A binder for this site on a bacterial thioesterase domain-containing protein faced a mixed chemical problem. Greasy side chains lay among charged ones and exposed strand backbone, and covering a polar group usually costs energy unless it gains a hydrogen-bonding partner. Nothing was tested at the bench: all structures and effects on binding were computed.

Target sequence: MNPESAHLISKAISGPFAKHLSISVVEAKTGHAVLEMPIGKIHKEIDGKVSYGAIVALADTTIGIGARTVMGKGEESATLEIQIIQLEQTSASHLISNSIIRREDDMLITGTVTVSDKHGNEIAIGQGTFAIFQANQSPTHIKTSAPS

Starting binder, a 66-residue minibinder and the first running best: SLFFFFSRAEQVFQLALALLRANPNESAERIKAAAIAAYGDELDEEDIKWYVDYTVKVYRKHYGRR

Computed backbone of the complex, before any changes:
């Protein structure tokens, strides 16, 4: 994992929404990300179950951070498709999310994600496919190096 | 991604992808015209064409016979 990717991962997880949800990175290495989210009042529905939206946020962040670990300097990604499916409701006090990412070639990344509780129960699963493009090779980037 | 930083390139990509999903045989030239009409005030036209060409290539690689 290159320094730009490590910096972008750190910045993404340091934003106000990730902080609001208490999402943190446990591990990020080439092709893998493990994140965790302790469950508090803000994560729960009125019936005490963990919000679907919070589970999706954790899963989406986990697969996105995993994707960054297989991308190089000057590369950007765009989502071709992403699907996250909650398998069961949960009252867990802590969730763990694990993504497995495969870079298929210079243009495509695929990945899966599993959200589980500390007992190993699978709460949600997901998959995504991402296009990779060389943002530093766009016509105006080559001419001016200006942000696009 | 729901919680990743959004790029201007992704706006062009998503428009082109939507047009290809609606009509897989849609011409790259029509997609470029639509993208320039939508984003030409915000992005350089050559960048838009570049992003569209790349999107068509990725779409056919991922959803084609290969």
């Amino acid at each position: 994992m290159n320094p730009e990717s490590a910096h972008l991962i750190s910045k993404a997880i340091s934003g106000p929404f990730a902080k609001h949800l208490s999402i943190s990175v446990v591990e990020a290495k080439t092709g893998h990300a493990v994140l965790e989210m302790p469950i508090g009042k803000i994560h729960k529905e009125i019936d005490g179950k963990v919000s679907y939206g919070a589970i999706v946020a954790l899963a989406d962040t986990t697969i996105g951070i995993g994707a960054r670990t297989v991308m190089g300097k000057g590369e950007e990604s765009a989502t071709l498709e992403i699907q996250i499916i909650q398998l069961e409701q949960t009252s867990a006090s802590h969730l763990i999310s694990n993504s497995i990412i495969r870079r298929e070639d210079d243009m495509l990344i695929t990945g899966t994600v599993t959200v589980s509780d500390k007992h190993g129960n699978e709460i949600a699963i997901g998959q995504g496919t991402f296009a990779i493009f060389q943002a530093n090779q766009s016509p105006t980037h080559i001419k001016t190096s200006a942000p696009s | 991604s729901l919680f990743f930083f959004f790029s201007r390139a992704e706006q062009v990509f998503q428009l082109a992808l939507a047009l290809l999903r609606a009509n897989p045989n849609e011409s790259a030239e029509r997609i470029k015209a639509a993208a320039i009409a939508a984003y030409g005030d915000e992005l350089d036209e050559e960048d838009i064409k570049w992003y569209v060409d790349y999107t068509v290539k990725v779409y056919r690689k991922h959803y084609g016979r290969r």

Mutated positions always belong to the binder.

## Mutant 1

The mutations were F to Y at position 3, whose backbone hydrogen-bonded to target D60, and H to F at position 62, which lay against target L80, L108 and T129. Checked in silico, the pair looked like a downgrade. No reliable pose emerged, so neither the added hydroxyl nor the loss of histidine's polarity could be singled out.

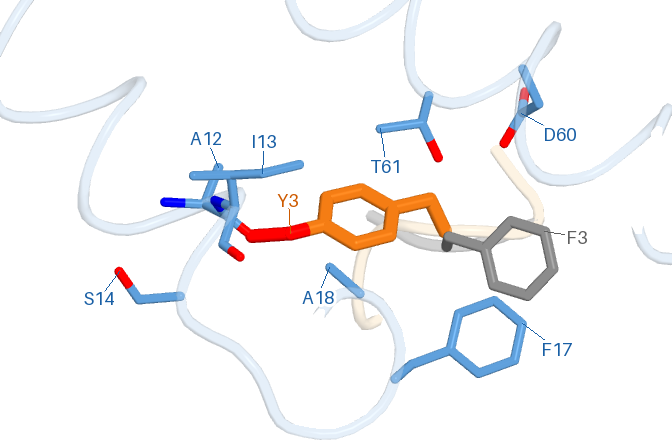
F to Y at position 3 near target F17, D60 and T61, with the old side chain gray, the new one orange and target residues blue. Here and below, any dashes link polar atoms that lie close in one sampled model; some don't hold up in repeat predictions, and the text doesn't count them.

## Mutant 2

L to H at position 43, which had no steady contact, came with Y to F at position 54, which touched target M107, I132 and F133. Predicted binding was worse than that of the running best, and the pose was uncertain. Phenylalanine cannot make tyrosine's hydrogen bond to the target I132 backbone, but the histidine might equally have disturbed the binder's fold.

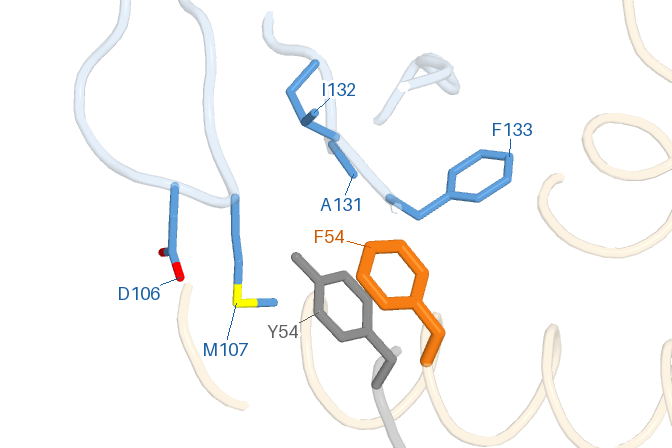
Y to F at position 54 beside target M107, I132 and F133.

## Mutant 3

This mutant combined S to G at position 7, E to L at position 10 and V to T at position 58. The serine had no steady partner, the glutamate touched target A78 and hydrogen-bonded to the T79 backbone, and the valine met target L80, M107 and A131. The set made for a far worse predicted binder, with no dependable placement. Removing a polar contact while putting a hydroxyl on a greasy patch plausibly mismatched both spots.

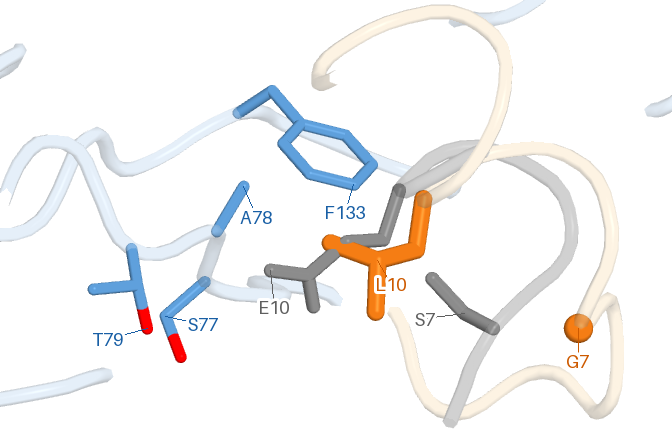
E to L at position 10 and S to G at position 7, overlaid on the earlier pose near target S77, A78 and T79.

## Mutant 4

The mutations were F to M at position 4, L to M at position 17, R to H at position 21 and D to V at position 47. The old residues respectively grazed target T61, rested on L80, hydrogen-bonded to the L80 backbone and hydrogen-bonded to T140. In computed binding, the running best held a large advantage. The mutant could not be placed reliably; one possible cost was valine's inability to replace aspartate's hydrogen bonds.

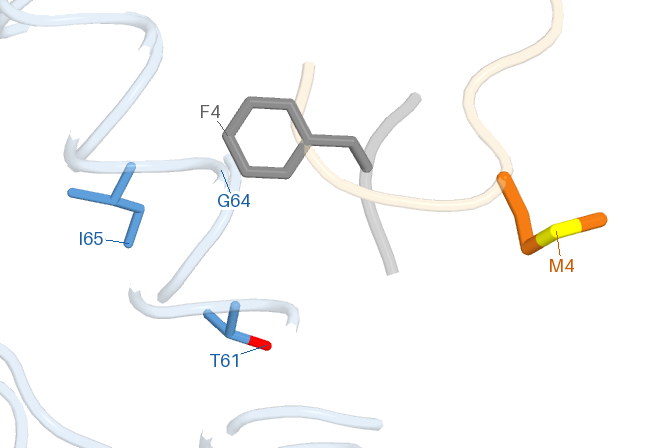
F to M at position 4, overlaid on the earlier pose near target T61, G64 and I65.

## Mutant 5

F to H at position 4 and D to F at position 47 revisited the contacts with target T61 and T140. They came with F to N at position 13 and V to S at position 58, where both old residues covered target L80 and A131. In silico, this looked like a large downgrade. No trustworthy pose was found, perhaps because two small polar residues now faced the same nonpolar patch.

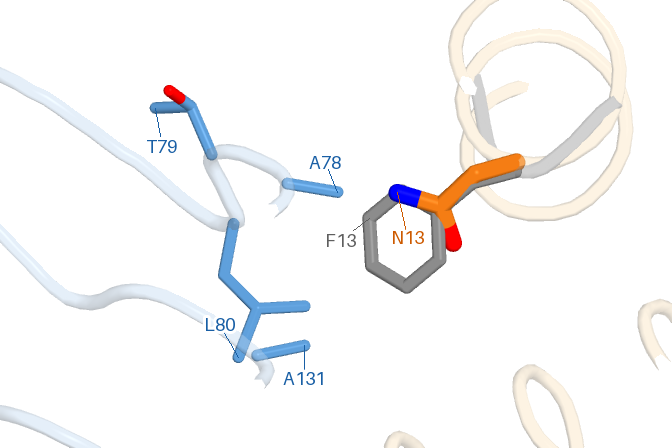
F to N at position 13, overlaid on the earlier pose by target A78, L80 and A131.

## Mutant 6

The mutations were F to N at position 5, F to Q at position 13, L to Q at position 17 and Y to F at position 51. The first old residue brushed target A12, the next two shared target L80, and the last touched target F133. Predicted binding fell far below that of the running best. The pose was unresolved, but amides would be expected to cover a leucine poorly.

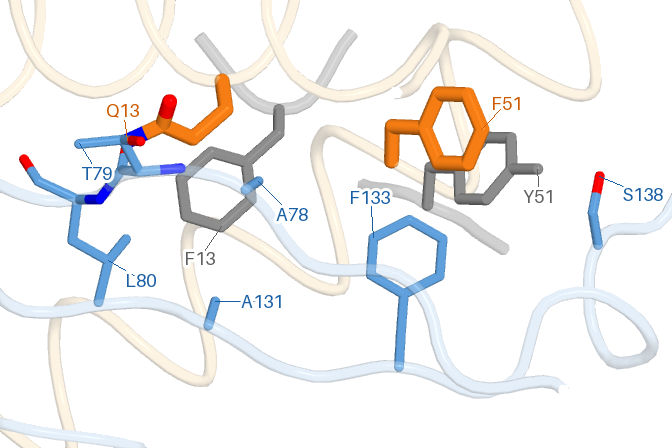
F to Q at position 13 and Y to F at position 51 near target A78, L80 and F133.

## Mutant 7

S to T at position 1 and F to Y at position 4 altered light contacts with target T79 and T61. D to R at position 47 and Y to Q at position 63 altered hydrogen-bond partners of target T140 and E81. Together they made for a far worse modelled binder, lacking a convincing pose. Long, positive arginine was probably a poor stand-in for aspartate, though the other mutations could have contributed.

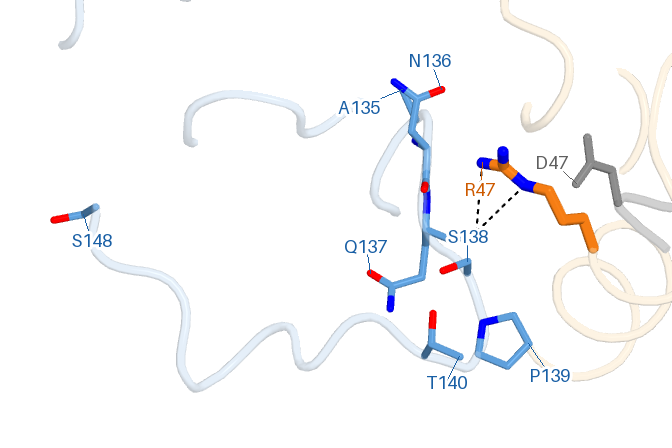
D to R at position 47 near target S138, P139 and T140.

## Mutant 8

R to Y at position 8, which had no steady contact, accompanied Y to K at position 54, which touched target M107, I132 and F133. In predicted binding, the advantage went to the mutant, which became the running best. Neither new residue held a steady contact, although binder L2 now reached target I82. The contacts hardly explained the gain, but the tyrosine at position 54 was evidently dispensable here.

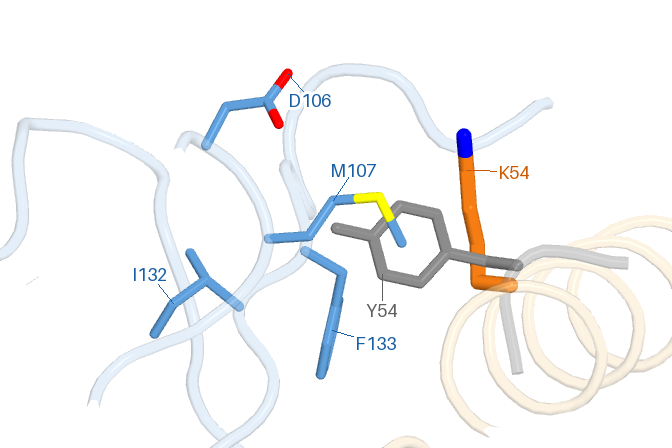
Y to K at position 54 beside target M107, I132 and F133.

## Mutant 9

A to F at position 9 and K to Y at position 54 replaced residues that now lacked steady contacts. K to Y at position 61 replaced a salt-bridge partner of target D105. Checked in silico, the trio looked like an upgrade and was carried forward.

Binder Y61 hydrogen-bonded to target D105 and lay against M107 and L108, suggesting that a ring with a hydroxyl suited this boundary between charge and grease. Binder Y54 regained target I132 and F133, binder F9 grazed target E76, and binder F4 picked up target F17. The credit could not be divided.

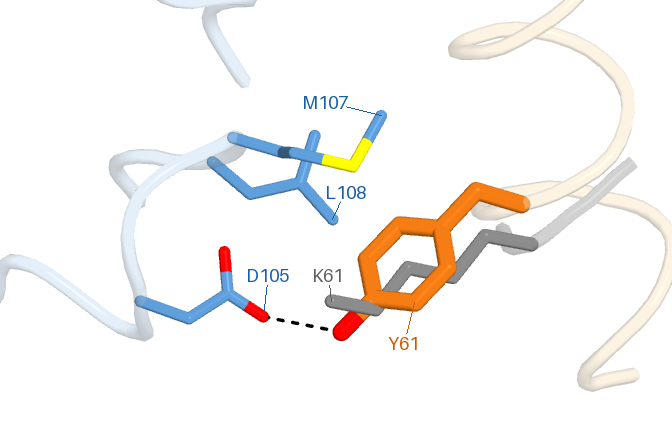
K to Y at position 61 among target D105, M107 and L108.

## Mutant 10

F to D at position 13, which covered target A78, L80 and A131, was paired with Y to F at position 54, which hydrogen-bonded to the target I132 backbone. Computed binding was far worse than that of the running best, and no pose was credible. Burying a carboxylate against nonpolar residues seemed the likelier cost, since an earlier mutant had managed without that hydrogen bond.

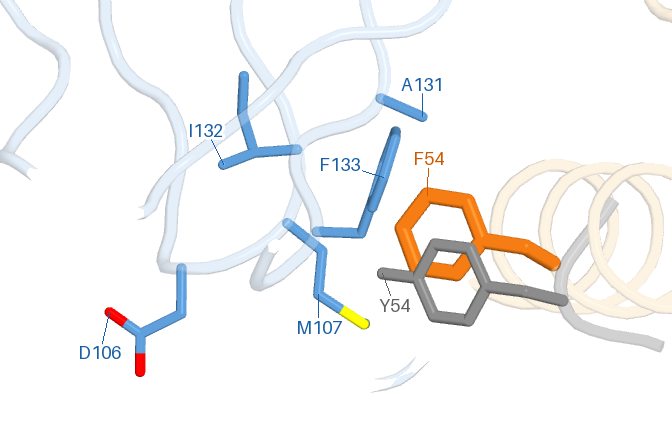
Y to F at position 54 near target A131, I132 and F133.

## Mutant 11

The mutations were S to F at position 1, L to Y at position 2, F to Q at position 13 and E to R at position 46. The first two old residues hydrogen-bonded to target D60, the phenylalanine covered target A78, L80 and A131, and the glutamate touched target P139. They made for a far worse predicted binder whose placement was unclear. A polar residue at position 13 was again a suspect, as was added bulk at the N-terminus.

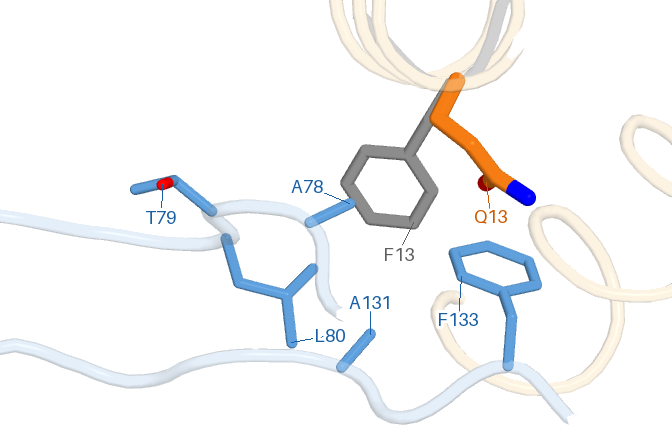
F to Q at position 13, overlaid on the earlier pose near target A78, L80 and A131.

## Mutant 12

This mutant carried F to W at position 4, W to Y at position 50 and H to Y at position 62. The old residues touched, respectively, target F17, A18 and T61; target Q137, S138 and P139; and target L80. Against the running best, predicted binding was about a tie, so nothing was kept.

Binder Y50 added target F133, binder Y62 hydrogen-bonded to target E81, and binder R66 formed a salt bridge with that glutamate. However, binder W4 only skimmed the target, and binder Y63 stopped packing against target E81. Gains and losses may have cancelled.

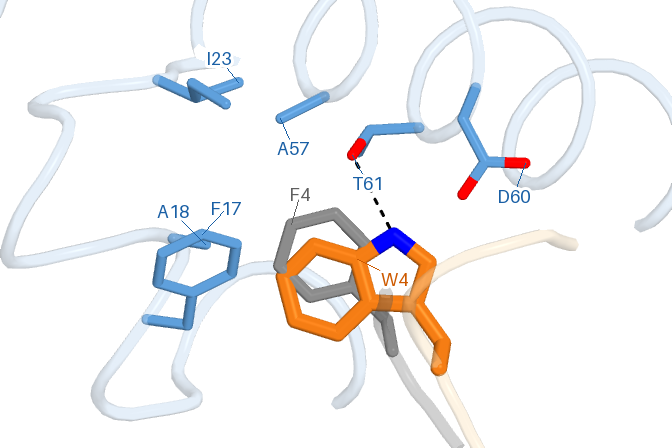
F to W at position 4 near target F17, A18, D60 and T61.

## Mutant 13

H to Y at position 62, on target L80, came with Y to F at position 63, which hydrogen-bonded to target E81. In silico, the pair looked like a large downgrade. Binder Y62 hydrogen-bonded to target E81 and T129, while binder F63 scarcely reached the glutamate. Because the first mutation had also appeared in a tie, the missing hydroxyl at position 63 was the stronger suspect.

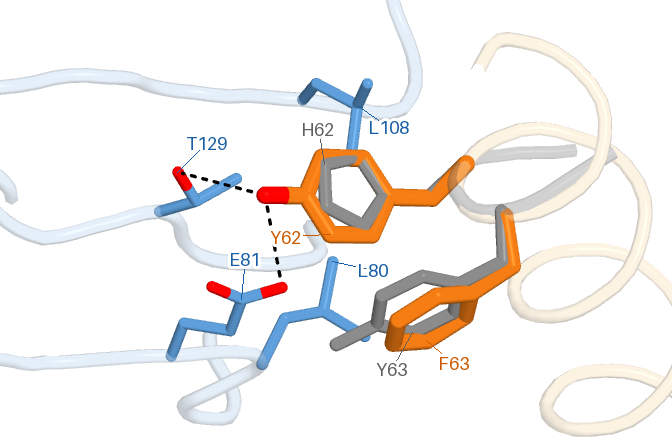
H to Y at position 62 and Y to F at position 63 near target L80, E81 and T129.

## Mutant 14

F to W at position 13 enlarged the ring on target A78, L80 and A131, and Y to W at position 54 enlarged the one on target I132 and F133. Modelled binding was far worse than that of the running best. Both tryptophans kept those partners, and binder W13 added a hydrogen bond to the target T79 backbone. Yet binder E10 lost target A78 and T79, and binder F4 lost target F17, suggesting that the bulk displaced other residues.

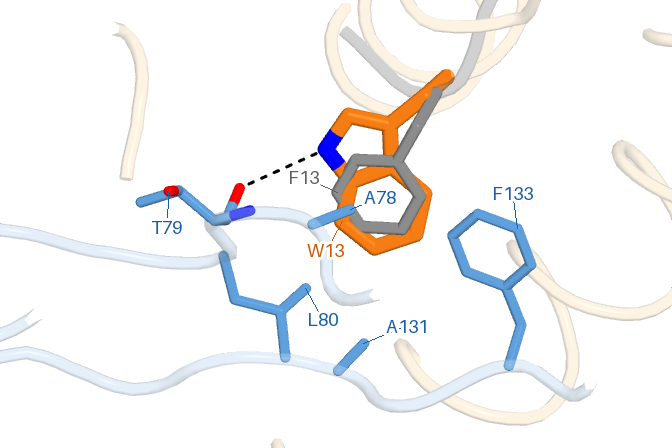
F to W at position 13 against target A78, T79, L80 and A131.

## Mutant 15

F to W at position 4 and W to Y at position 50 returned, replacing rings on target F17, A18 and T61 and on target Q137 to P139. With them came R to N at position 21, which hydrogen-bonded to the target L80 backbone, and V to I at position 56, which had no steady contact. The four made for a better predicted binder, the new running best.

Binder W4 now lay on target F17 and A18 and hydrogen-bonded to T61, a natural role for an indole. Binder Y50 again reached target F133, and binder R66 again paired with target E81. Binder N21 and I56 held no steady contacts. Since both aromatic swaps had earlier been part of a tie, their value possibly depended on the accompanying residues.

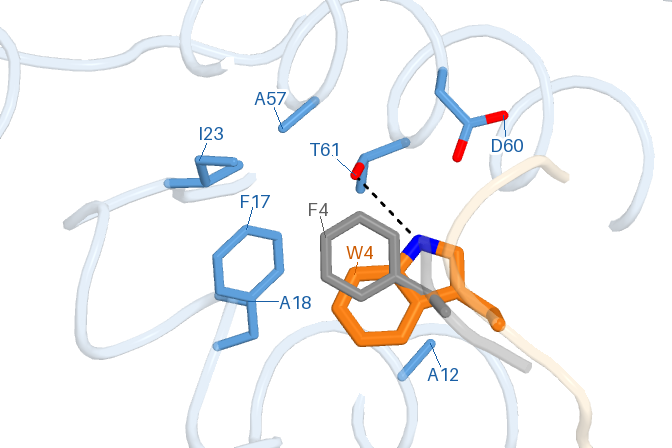
F to W at position 4 beside target F17, A18 and T61.

## Mutant 16

The mutations were L to M at position 2, which touched target D60 and I82, L to A at position 17, on target L80, and K to R at position 57, on target M107. In computed binding, the running best had the advantage. Binder M2 kept only its backbone hydrogen bond, R57 barely reached the target, and both A17 and V58 lost target L80. Thinner nonpolar packing apparently outweighed new contacts from binder F9 to target S77 and binder E46 to target K143.

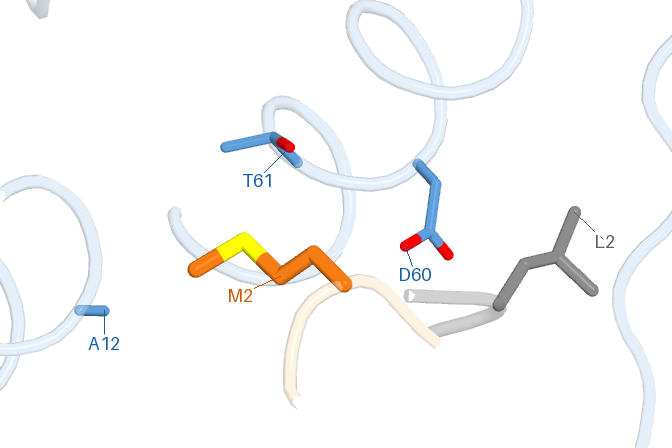
L to M at position 2 near target A12, D60 and T61, with the old binder overlaid on the new pose.

## Mutant 17

F to Y at position 13, on target A78, L80 and A131, accompanied E to N at position 46, on target P139. Checked in silico, this looked like a large downgrade, and the pose could not be trusted. Even one hydroxyl may have been too much for that nonpolar patch, although the asparagine's effect was not separated.

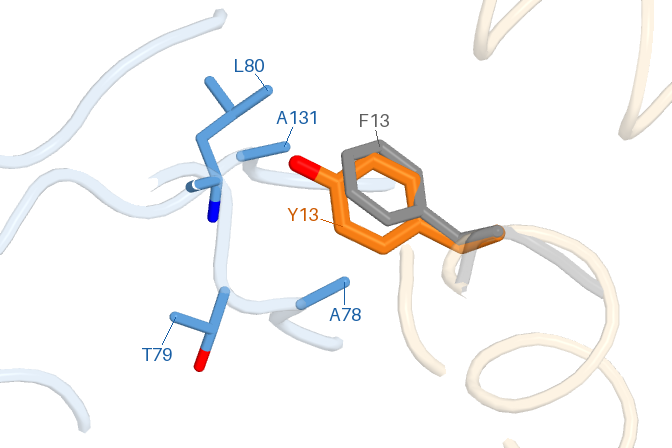
F to Y at position 13, overlaid on the earlier pose by target A78, L80 and A131.

## Mutant 18

The mutations were F to I at position 3, L to F at position 17 and E to T at position 46. The phenylalanine spanned target F17, V56, A57 and D60, while the others touched target L80 and P139. Predicted binding was far worse than that of the running best. The replacements at positions 17 and 46 kept their partners, but binder I3 no longer packed on target V56 or D60. Binder H62 also lost target L108, and binder Y63 its packing on target E81. The smaller side chain at position 3 may have underfilled its site.

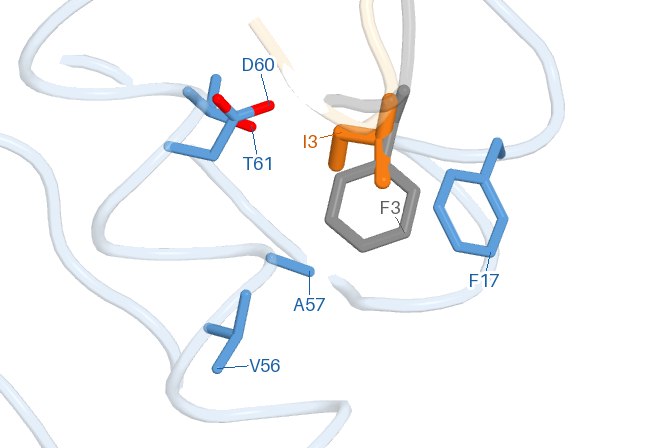
F to I at position 3 among target F17, V56, A57 and D60.

## What the predictions favored

The best design overall was mutant 15, which had a confidently modelled interface and was predicted to bind far better than the start. It carried binder W4, Y8, F9, N21, Y50, I56 and Y61.

Final sequence: SLFWFFSYFEQVFQLALALLNANPNESAERIKAAAIAAYGDELDEEDIKYYVDYTIKVYRYHYGRR

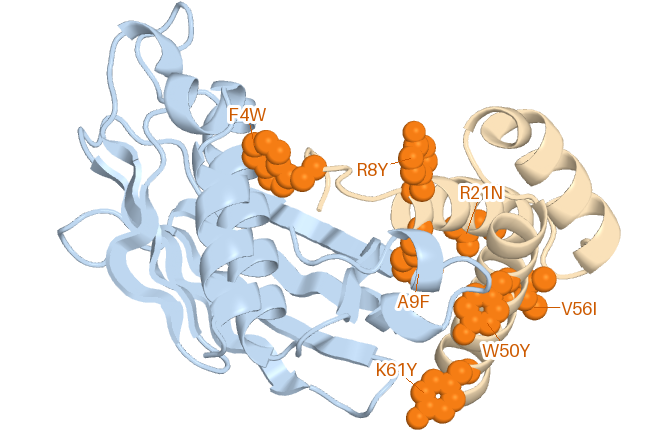
The final complex, with the target pale blue, the binder pale orange and side chains that differ from the start as orange spheres.

The predictions favored nonpolar cover for target A78, L80 and A131, supplied by binder F13, L17 and V58. At the N-terminus, they favored aromatic rings at positions 3 and 4 against target F17, with backbone hydrogen bonds from positions 2 and 3 to target D60.

Around these patches, the favored side chains combined packing with hydrogen bonding: binder Y61 at target D105, Y63 at target E81, D47 at target T140 and, less critically, Y54 at target I132. Binder F9, Y50 and Y51 surrounded target F133.

Mutations always came in groups, so the warnings remained inferences. The predictions argued against shrinking the nonpolar anchors, removing the hydroxyl at position 63 or replacing the aspartate at position 47. Above all, they argued against polarity or extra bulk at position 13, where every mutant that gave up phenylalanine was predicted to bind far worse.